# Side-chain replacements in a minibinder against a BLUF domain protein

Target, a BLUF domain-containing protein from Pseudomonadota: MSINQLVYVSQATRKMSPSDLAGIQDTAKNNNAPLDVTGSLFYNGGWFLQVLEGPVATLDKLYQKIELDPRHKNSRVLYNEPAKFRTFPRWSMNMINLNDRQADKYDELVEVLEAAQANRRIGSAAPAVALLKMFAS

Starting minibinder, 73 residues: NMKIKMLKKELKDLKKQIDDALERIHILEEAGDPADKGLIKYLKQRAAKLAMIHVRVQTELNEEEAREAARNQ

Structure prediction before any mutation:
Amino acid sequence: MSINQLVYVSQATRKMSPSDLAGIQDTAKNNNAPLDVTGSLFYNGGWFLQVLEGPVATLDKLYQKIELDPRHKNSRVLYNEPAKFRTFPRWSMNMINLNDRQADKYDELVEVLEAAQANRRIGSAAPAVALLKMFAS
Amino acid sequence: NMKIKMLKKELKDLKKQIDDALERIHILEEAGDPADKGLIKYLKQRAAKLAMIHVRVQTELNEEEAREAARNQ
Repeated sequence: MSINQLVYVSQATRKMSPSDLAGIQDTAKNNNAPLDVTGSLFYNGGWFLQVLEGPVATLDKLYQKIELDPRHKNSRVLYNEPAKFRTFPRWSMNMINLNDRQADKYDELVEVLEAAQANRRIGSAAPAVALLKMFAS
Repeated sequence: NMKIKMLKKELKDLKKQIDDALERIHILEEAGDPADKGLIKYLKQRAAKLAMIHVRVQTELNEEEAREAARNQ
């Protein structure tokens, strides 16, 4: 079965509480599981970074719905290419929240988000995927 | 431009090293041997370090391409 990895960044429309993020995670799990989609979602400082993995047609349709979600704006696809394997195969949605007291451990992810905010391409999905994988269990 | 070519080559090599580390992690996680937990942790940390180098090299490439564009105006 062929899959793509789709990576996007977006700006939250308001500061997200832990309860807000739990709700986003629950919605993502309910939507992703029946679609054979896996992934990881990172939130820090009002910004989202997400990797989605699954069949390309499925990801394209799912992203159209994600793009319209009022909890974020200004979403931008950074990467959408074939992958040999799923990086997050056991997660309908892994959630990484950097508003806690371990935020300095995630400085690398913040740098990726800041580069994306400047409308720069990050060259490939590999750096973002590797950083998200480091924090996923 | 020689510097731009060198930076692109570095990015290609870094991407390969990151992808190789992620593939090794995938294989070890699929095997599920608890003895591999330390190696998996090491590989995750190595991939993250390589990712940071990749970000810095990409930034330098973007800056060098901007300088080259300015020289050609």

The site lay mainly on the target's C-terminal helices and adjoining loops. The binder's first helix rested against target Phe85, Ser124, Ala126, Val129, Ala130 and Lys133. Its second helix covered target Pro127, Leu131 and Met134, and reached Glu108, Glu111 and Ile122.

All structures, and all verdicts on whether binding rose, fell or held steady, came from computation rather than measurement. Each candidate carried replacements in the binder and was compared with the baseline, the best design up to that point.

## 1. Position 47

Alanine 47, a second-helix residue that grazed target Ala130, was changed to isoleucine. The candidate ranked far worse and had no reliable pose. A branched side chain may have been too bulky this close to the target helix.

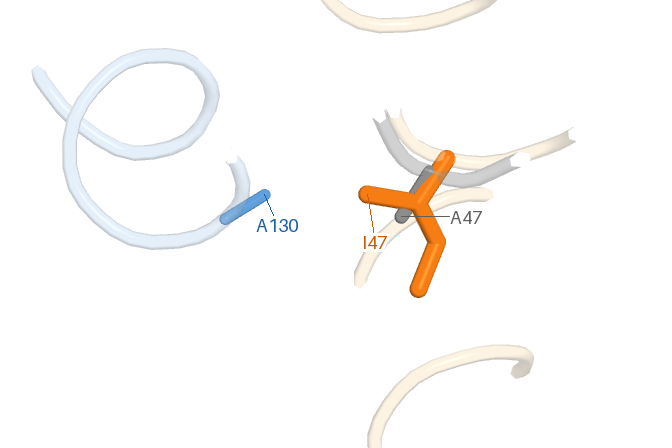
Alanine 47 to isoleucine near target Ala130, with the old side chain gray, the new one orange and target residues blue. Only one of the repeated predictions is pictured each time, with dashes for its possible hydrogen bonds; the text follows the consensus of the predictions, so the two can differ.

## 2. Positions 30, 51 and 62

The replacements were glutamate 30 to methionine, alanine 51 to aspartate and asparagine 62 to aspartate. Ala51 had packed against target Pro127 and Leu131, while Glu30 brushed target Pro89 and Asn62 brushed target Arg120 and Arg121. Predicted binding was far worse, with no dependable placement. Burying a charge at 51 against nonpolar residues was a plausible cause, though it was not tested alone.

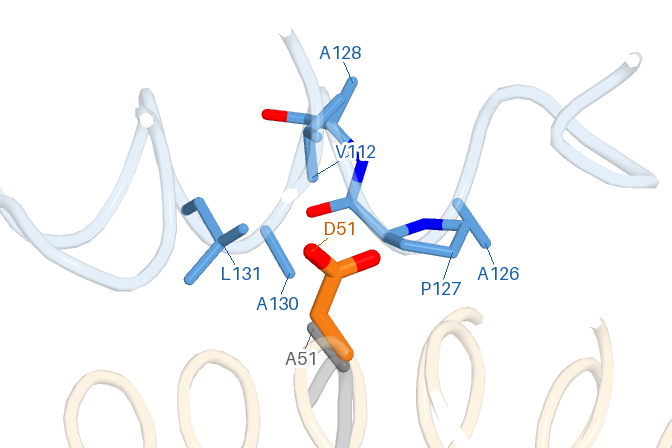
Alanine 51 to aspartate, laid onto the earlier pose, with target residues including Pro127 and Leu131.

## 3. Positions 44 and 52

Lysine 44, which lay against target Lys133 and Met134, was changed to tyrosine, and methionine 52, which touched target Glu108, Glu111 and Leu131, to valine. This pair ranked worse and left the pose uncertain. A rigid ring at 44 or valine's weaker preference for helices could have contributed.

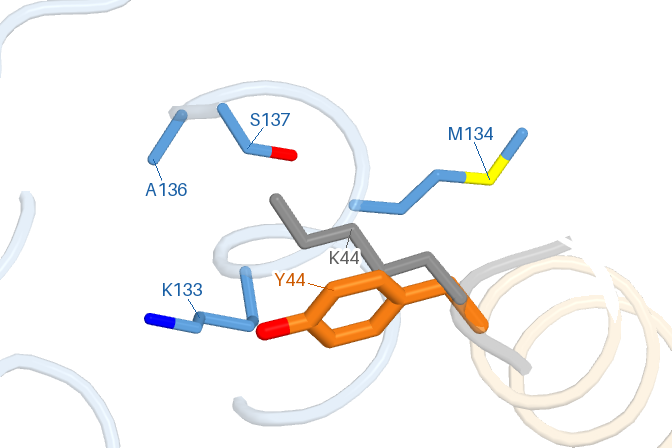
Lysine 44 to tyrosine near target Lys133, Met134, Ala136 and Ser137.

## 4. Positions 23, 45 and 58

This candidate combined glutamate 23 to arginine, glutamine 45 to asparagine and glutamine 58 to arginine. The old residues had respectively contacted target Phe85, skimmed Met134 and packed against Ile122. It was predicted to bind far worse and could not be placed with confidence. Arg58 may have been repelled by the target loop carrying Arg120 and Arg121, but the effects were inseparable.

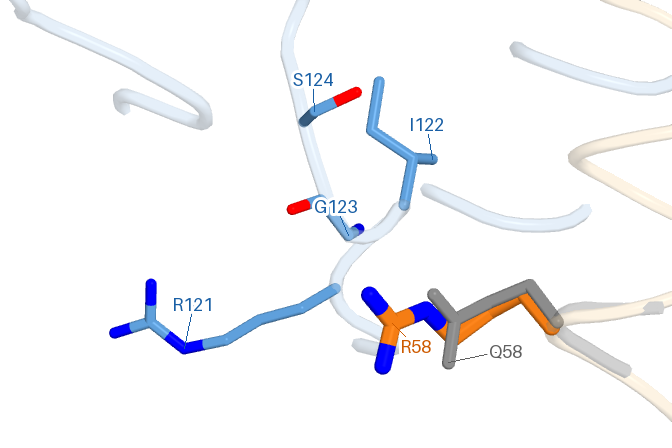
Glutamine 58 to arginine, laid onto the earlier pose, beside target Arg121 to Ser124.

## 5. Position 52

Methionine 52, lying against target Glu108, Glu111 and Leu131, was changed to serine. The candidate ranked better and became the baseline. Ser52 hydrogen-bonded to target Glu108. Farther along the helix, Gln58 gained a hydrogen bond to the target's Gly123 backbone, and Glu65 a salt bridge to target Arg121. A small hydroxyl probably suited the acidic patch and let the helix settle against the loop.

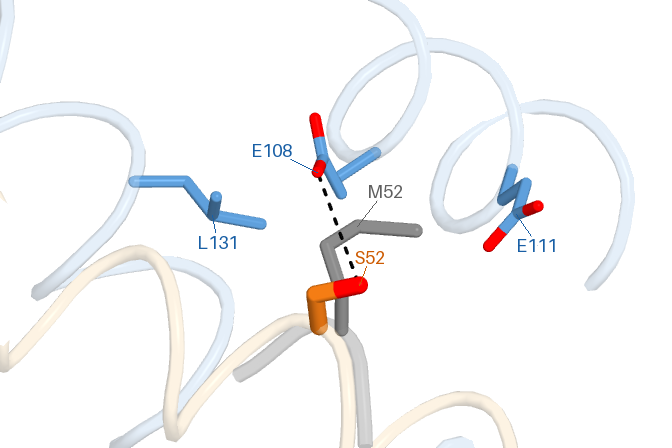
Methionine 52 to serine near target Glu108, Glu111 and Leu131.

## 6. Position 56

Arginine 56, on the second helix without a persistent target contact, was changed to serine. The result ranked far worse, and no reliable pose emerged. Direct contacts did not explain this, although losing positive charge near the target's glutamates may have mattered.

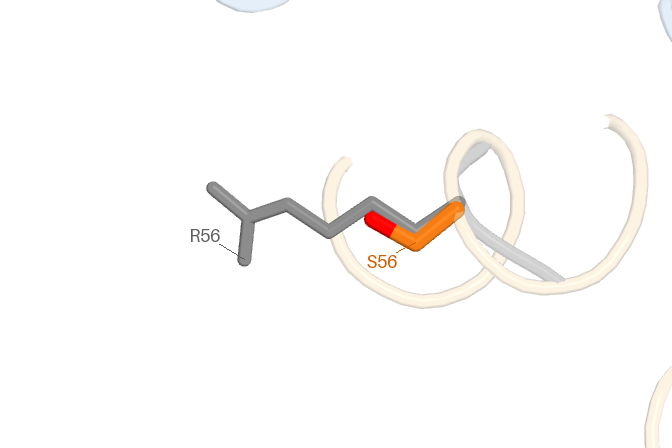
Arginine 56 to serine, laid onto the earlier pose, with no target residue close enough to draw.

## 7. Position 55

Valine 55, which rested on target Glu111, was changed to tyrosine. Predicted binding was far worse. Tyr55 hydrogen-bonded to target Glu111 and reached Ala126 and Val129, but Lys15 left target Ser124, and Lys44 and Gln58 lost hydrogen bonds to the target backbone. The ring apparently made its own contacts by displacing the rest of the binder.

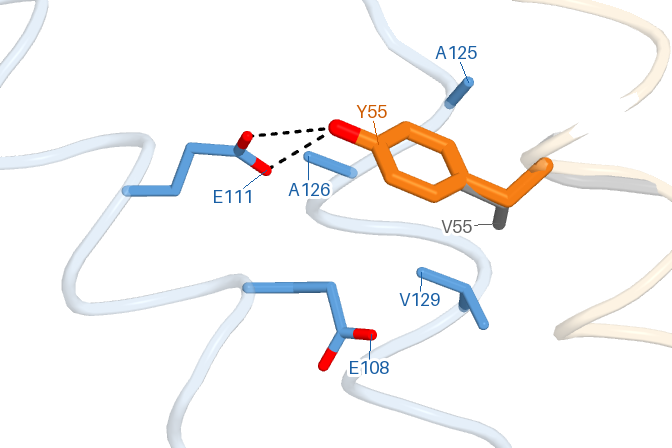
Valine 55 to tyrosine, with the old binder laid onto the new pose, near target Glu111, Ala126 and Val129.

## 8. Position 58

Glutamine 58 was changed to lysine. It had nestled against target Arg121, Ile122 and Gly123, hydrogen-bonding to the Gly123 backbone. The candidate ranked far worse and lacked a trustworthy pose. As with the earlier arginine, a positive charge probably suited this basic loop less than a neutral amide did.

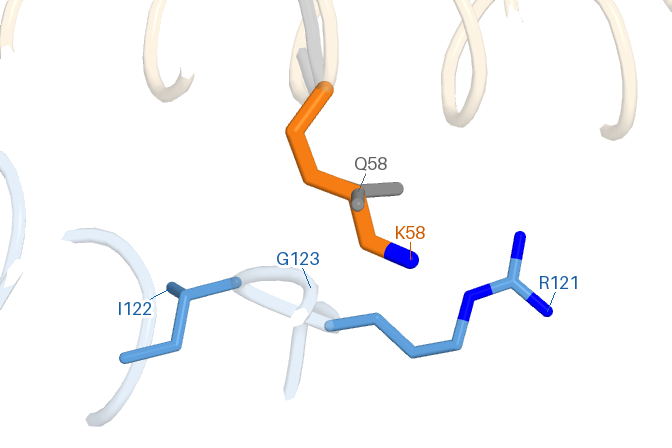
Glutamine 58 to lysine, laid onto the earlier pose, beside target Arg121, Ile122 and Gly123.

## 9. Position 48

Alanine 48, packed against target Met134, was changed to lysine. This candidate was predicted to bind worse. Lys48 kept that contact and formed a salt bridge with target Glu108, but Lys44 lost its hold on target Lys133 and Ala136, and Gln58 its packing on target Gly123. The longer side chain seemed to disturb the helix's seating.

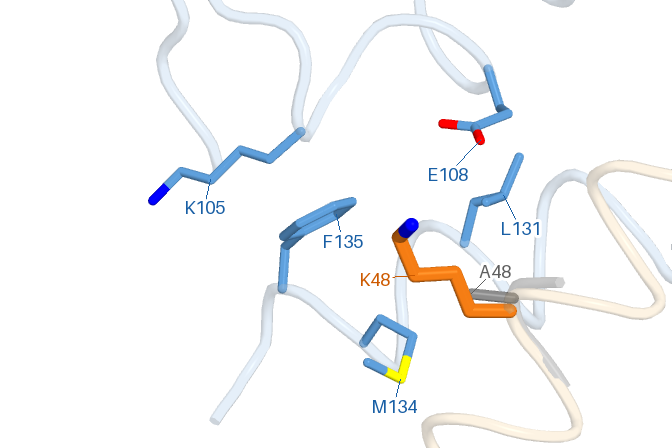
Alanine 48 to lysine, with target residues including Glu108, Leu131 and Met134.

## 10. Positions 44, 52 and 62

The replacements were lysine 44 to histidine, serine 52 to alanine and asparagine 62 to alanine. The old residues had hydrogen-bonded to the target's Ala136 backbone, Glu108 side chain and Arg121 backbone, respectively. Together they ranked far worse. His44 bonded to target Ser137 instead, but the alanines could not replace the lost bonds, and Gln58 and Glu65 lost their polar links to the target loop. This combined loss probably loosened the second helix.

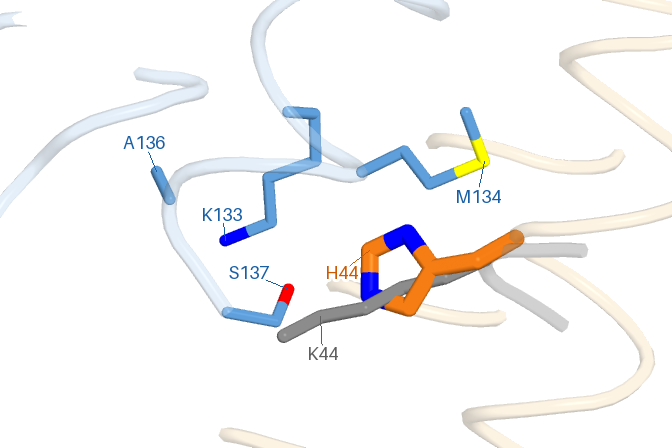
Lysine 44 to histidine near target Lys133, Met134, Ala136 and Ser137.

## 11. Positions 35, 47 and 57

This candidate combined alanine 35 to lysine, alanine 47 to serine and valine 57 to threonine. Of these second-helix residues, only Ala47 had touched the target, lightly at Ala130. Predicted binding was better, and the new residues were carried forward. Ser47 still grazed target Ala130, while Lys35 and Thr57 made no lasting contact. Leu22 gained packing on target Val129, but Ser52 and Gln58 lost their hydrogen bonds, so the contacts did not explain the improvement.

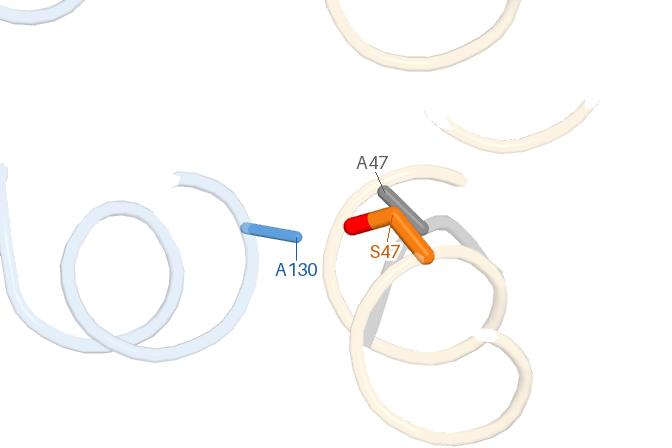
Alanine 47 to serine near target Ala130.

## 12. Positions 56 and 59

Arginine 56, by now in a salt bridge with target Glu111, was changed to serine, and threonine 59, which brushed target Arg120, to lysine. The pair ranked better and formed the new baseline. Ser56 made no stable contact, and Lys59 lightly touched target Glu111. Ser52 regained its hydrogen bond, and Gln45 and Gln58 gained packing on target Met134 and Arg121, although Leu22 left target Val129 and Lys44 lost its backbone bond. Lys59 may have supplied the charge removed at 56, which was missing in candidate 6.

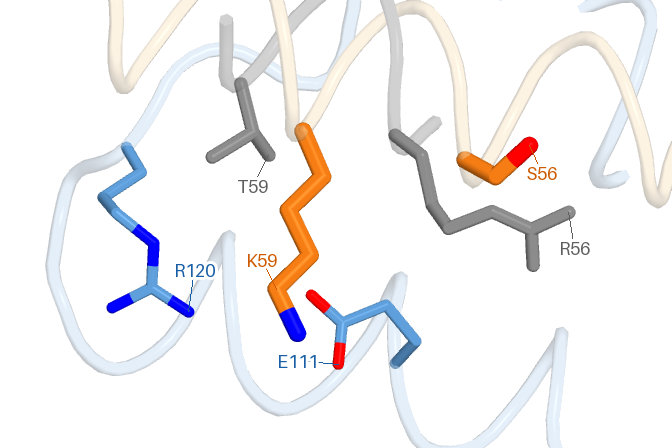
Arginine 56 to serine and threonine 59 to lysine near target Glu111 and Arg120.

## 13. Position 59

Lysine 59, at the edge of target Glu111, was changed back to threonine. The reversal ranked worse. Thr59 made no steady contact, and Gln45 came away from target Met134. This isolated a benefit of Lys59 alongside Ser56, plausibly through attraction to the acidic patch.

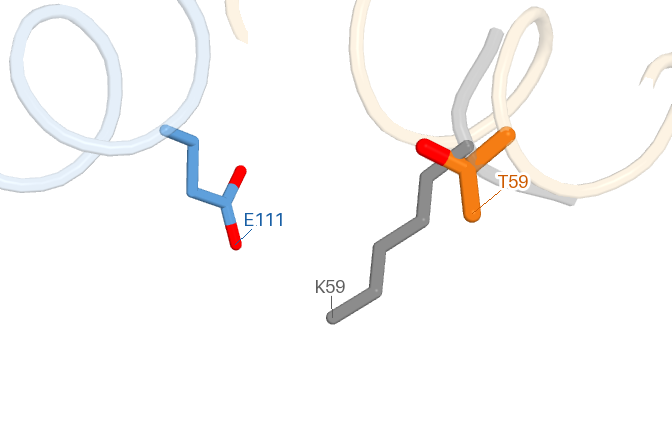
Lysine 59 to threonine near target Glu111.

## 14. Positions 22, 48 and 62

The replacements were leucine 22 to phenylalanine, alanine 48 to glutamate and asparagine 62 to glutamate. Leu22 had sat among target Phe85, Ala130 and Lys133, Ala48 against target Met134, and Asn62 on the target's Arg121 backbone. The candidate was predicted to bind far worse. It adopted a different pose in which none of the new residues held a contact. Added bulk or negative charge could have been responsible.

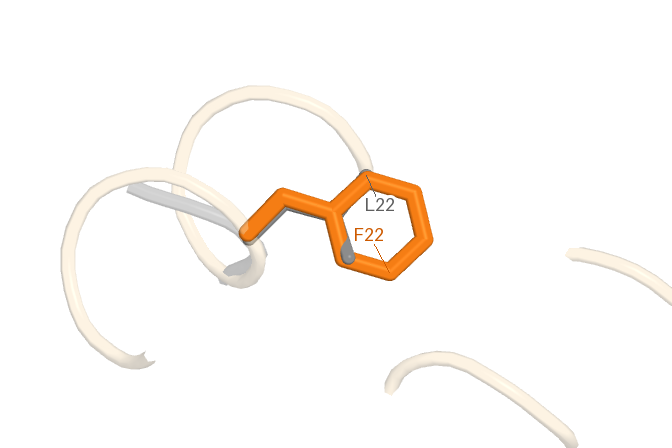
Leucine 22 to phenylalanine, with the old binder laid onto the new pose and no target residue close enough to draw.

## 15. Positions 18 and 59

Isoleucine 18, packed against target Ala126, was changed to threonine, and lysine 59, grazing target Glu111, to arginine. This combination ranked far worse. The pose changed, and neither new residue stayed in contact. Since arginine preserved the charge, lost nonpolar packing at 18 was the likelier cause, though it was not isolated.

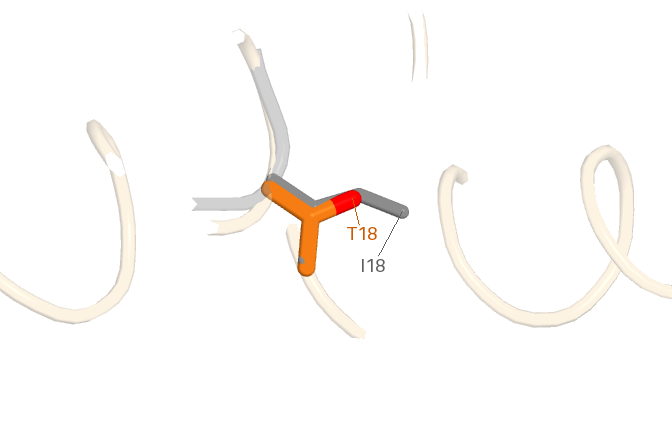
Isoleucine 18 to threonine, with the old binder laid onto the new pose and no target residue close enough to draw.

## 16. Positions 52, 57 and 59

Serine 52 to methionine, threonine 57 to valine and lysine 59 to threonine restored starting residues. Ser52 had bonded to target Glu108, Thr57 had no steady partner, and Lys59 had skimmed target Glu111. Predicted binding was far worse. Met52 again covered target Glu108, Glu111 and Leu131, Val57 remained out of contact, Thr59 brushed target Asn119, and Val55 left target Glu111. The drop exceeded that from reverting 59 alone, consistent with methionine crowding the acidic patch, although Val57 may have contributed.

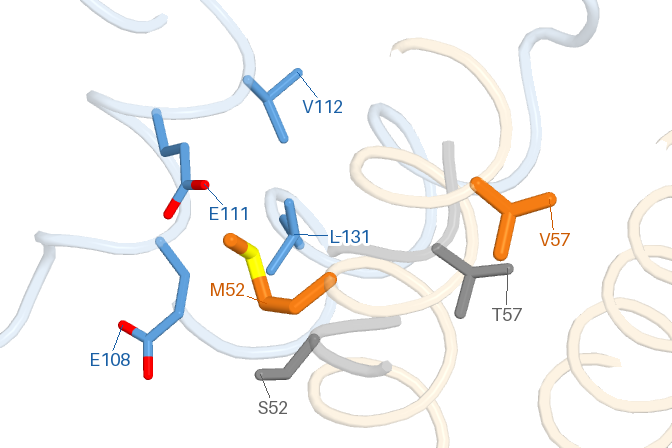
Serine 52 to methionine and threonine 57 to valine, with target Glu108, Glu111, Val112 and Leu131.

## The best design

Candidate 12 was the best overall. It ranked far better than the start and had a confidently predicted interface, carrying Lys35, Ser47, Ser52, Ser56, Thr57 and Lys59.

Final sequence: NMKIKMLKKELKDLKKQIDDALERIHILEEAGDPKDKGLIKYLKQRSAKLASIHVSTQKELNEEEAREAARNQ

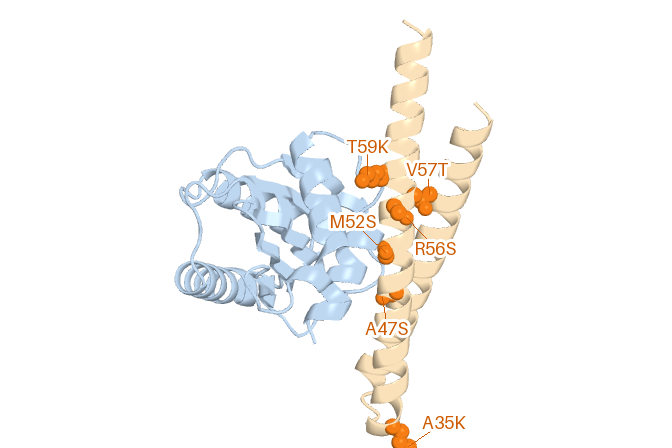
The whole final complex, with the target pale blue, the binder pale orange and side chains that differ from the start as orange spheres.

## What the predictions favored

On the first helix, the predictions favored keeping nonpolar Ile18 and Leu22 against target Ala126, Phe85 and Ala130, flanked by His26 on target Phe85 and Glu29 paired with target Lys133. On the second, they favored compact residues at 47, 48, 51 and 55, with Ala48 and Ala51 covering target Met134, Pro127 and Leu131.

The target's acidic Glu108 and Glu111 were best met by a small hydroxyl at binder position 52 and a positive charge nearby, at 56 or 59. Its basic loop suited neutral amides at 58 and 62, which bonded to the backbone, and Glu65 opposite target Arg121.

The predictions disfavored bulk at 47, 48, 52 and 55, positive charge at 58 and, less certainly, negative charge at 51. A new hydrogen bond or salt bridge did not compensate for contacts lost elsewhere along the helices.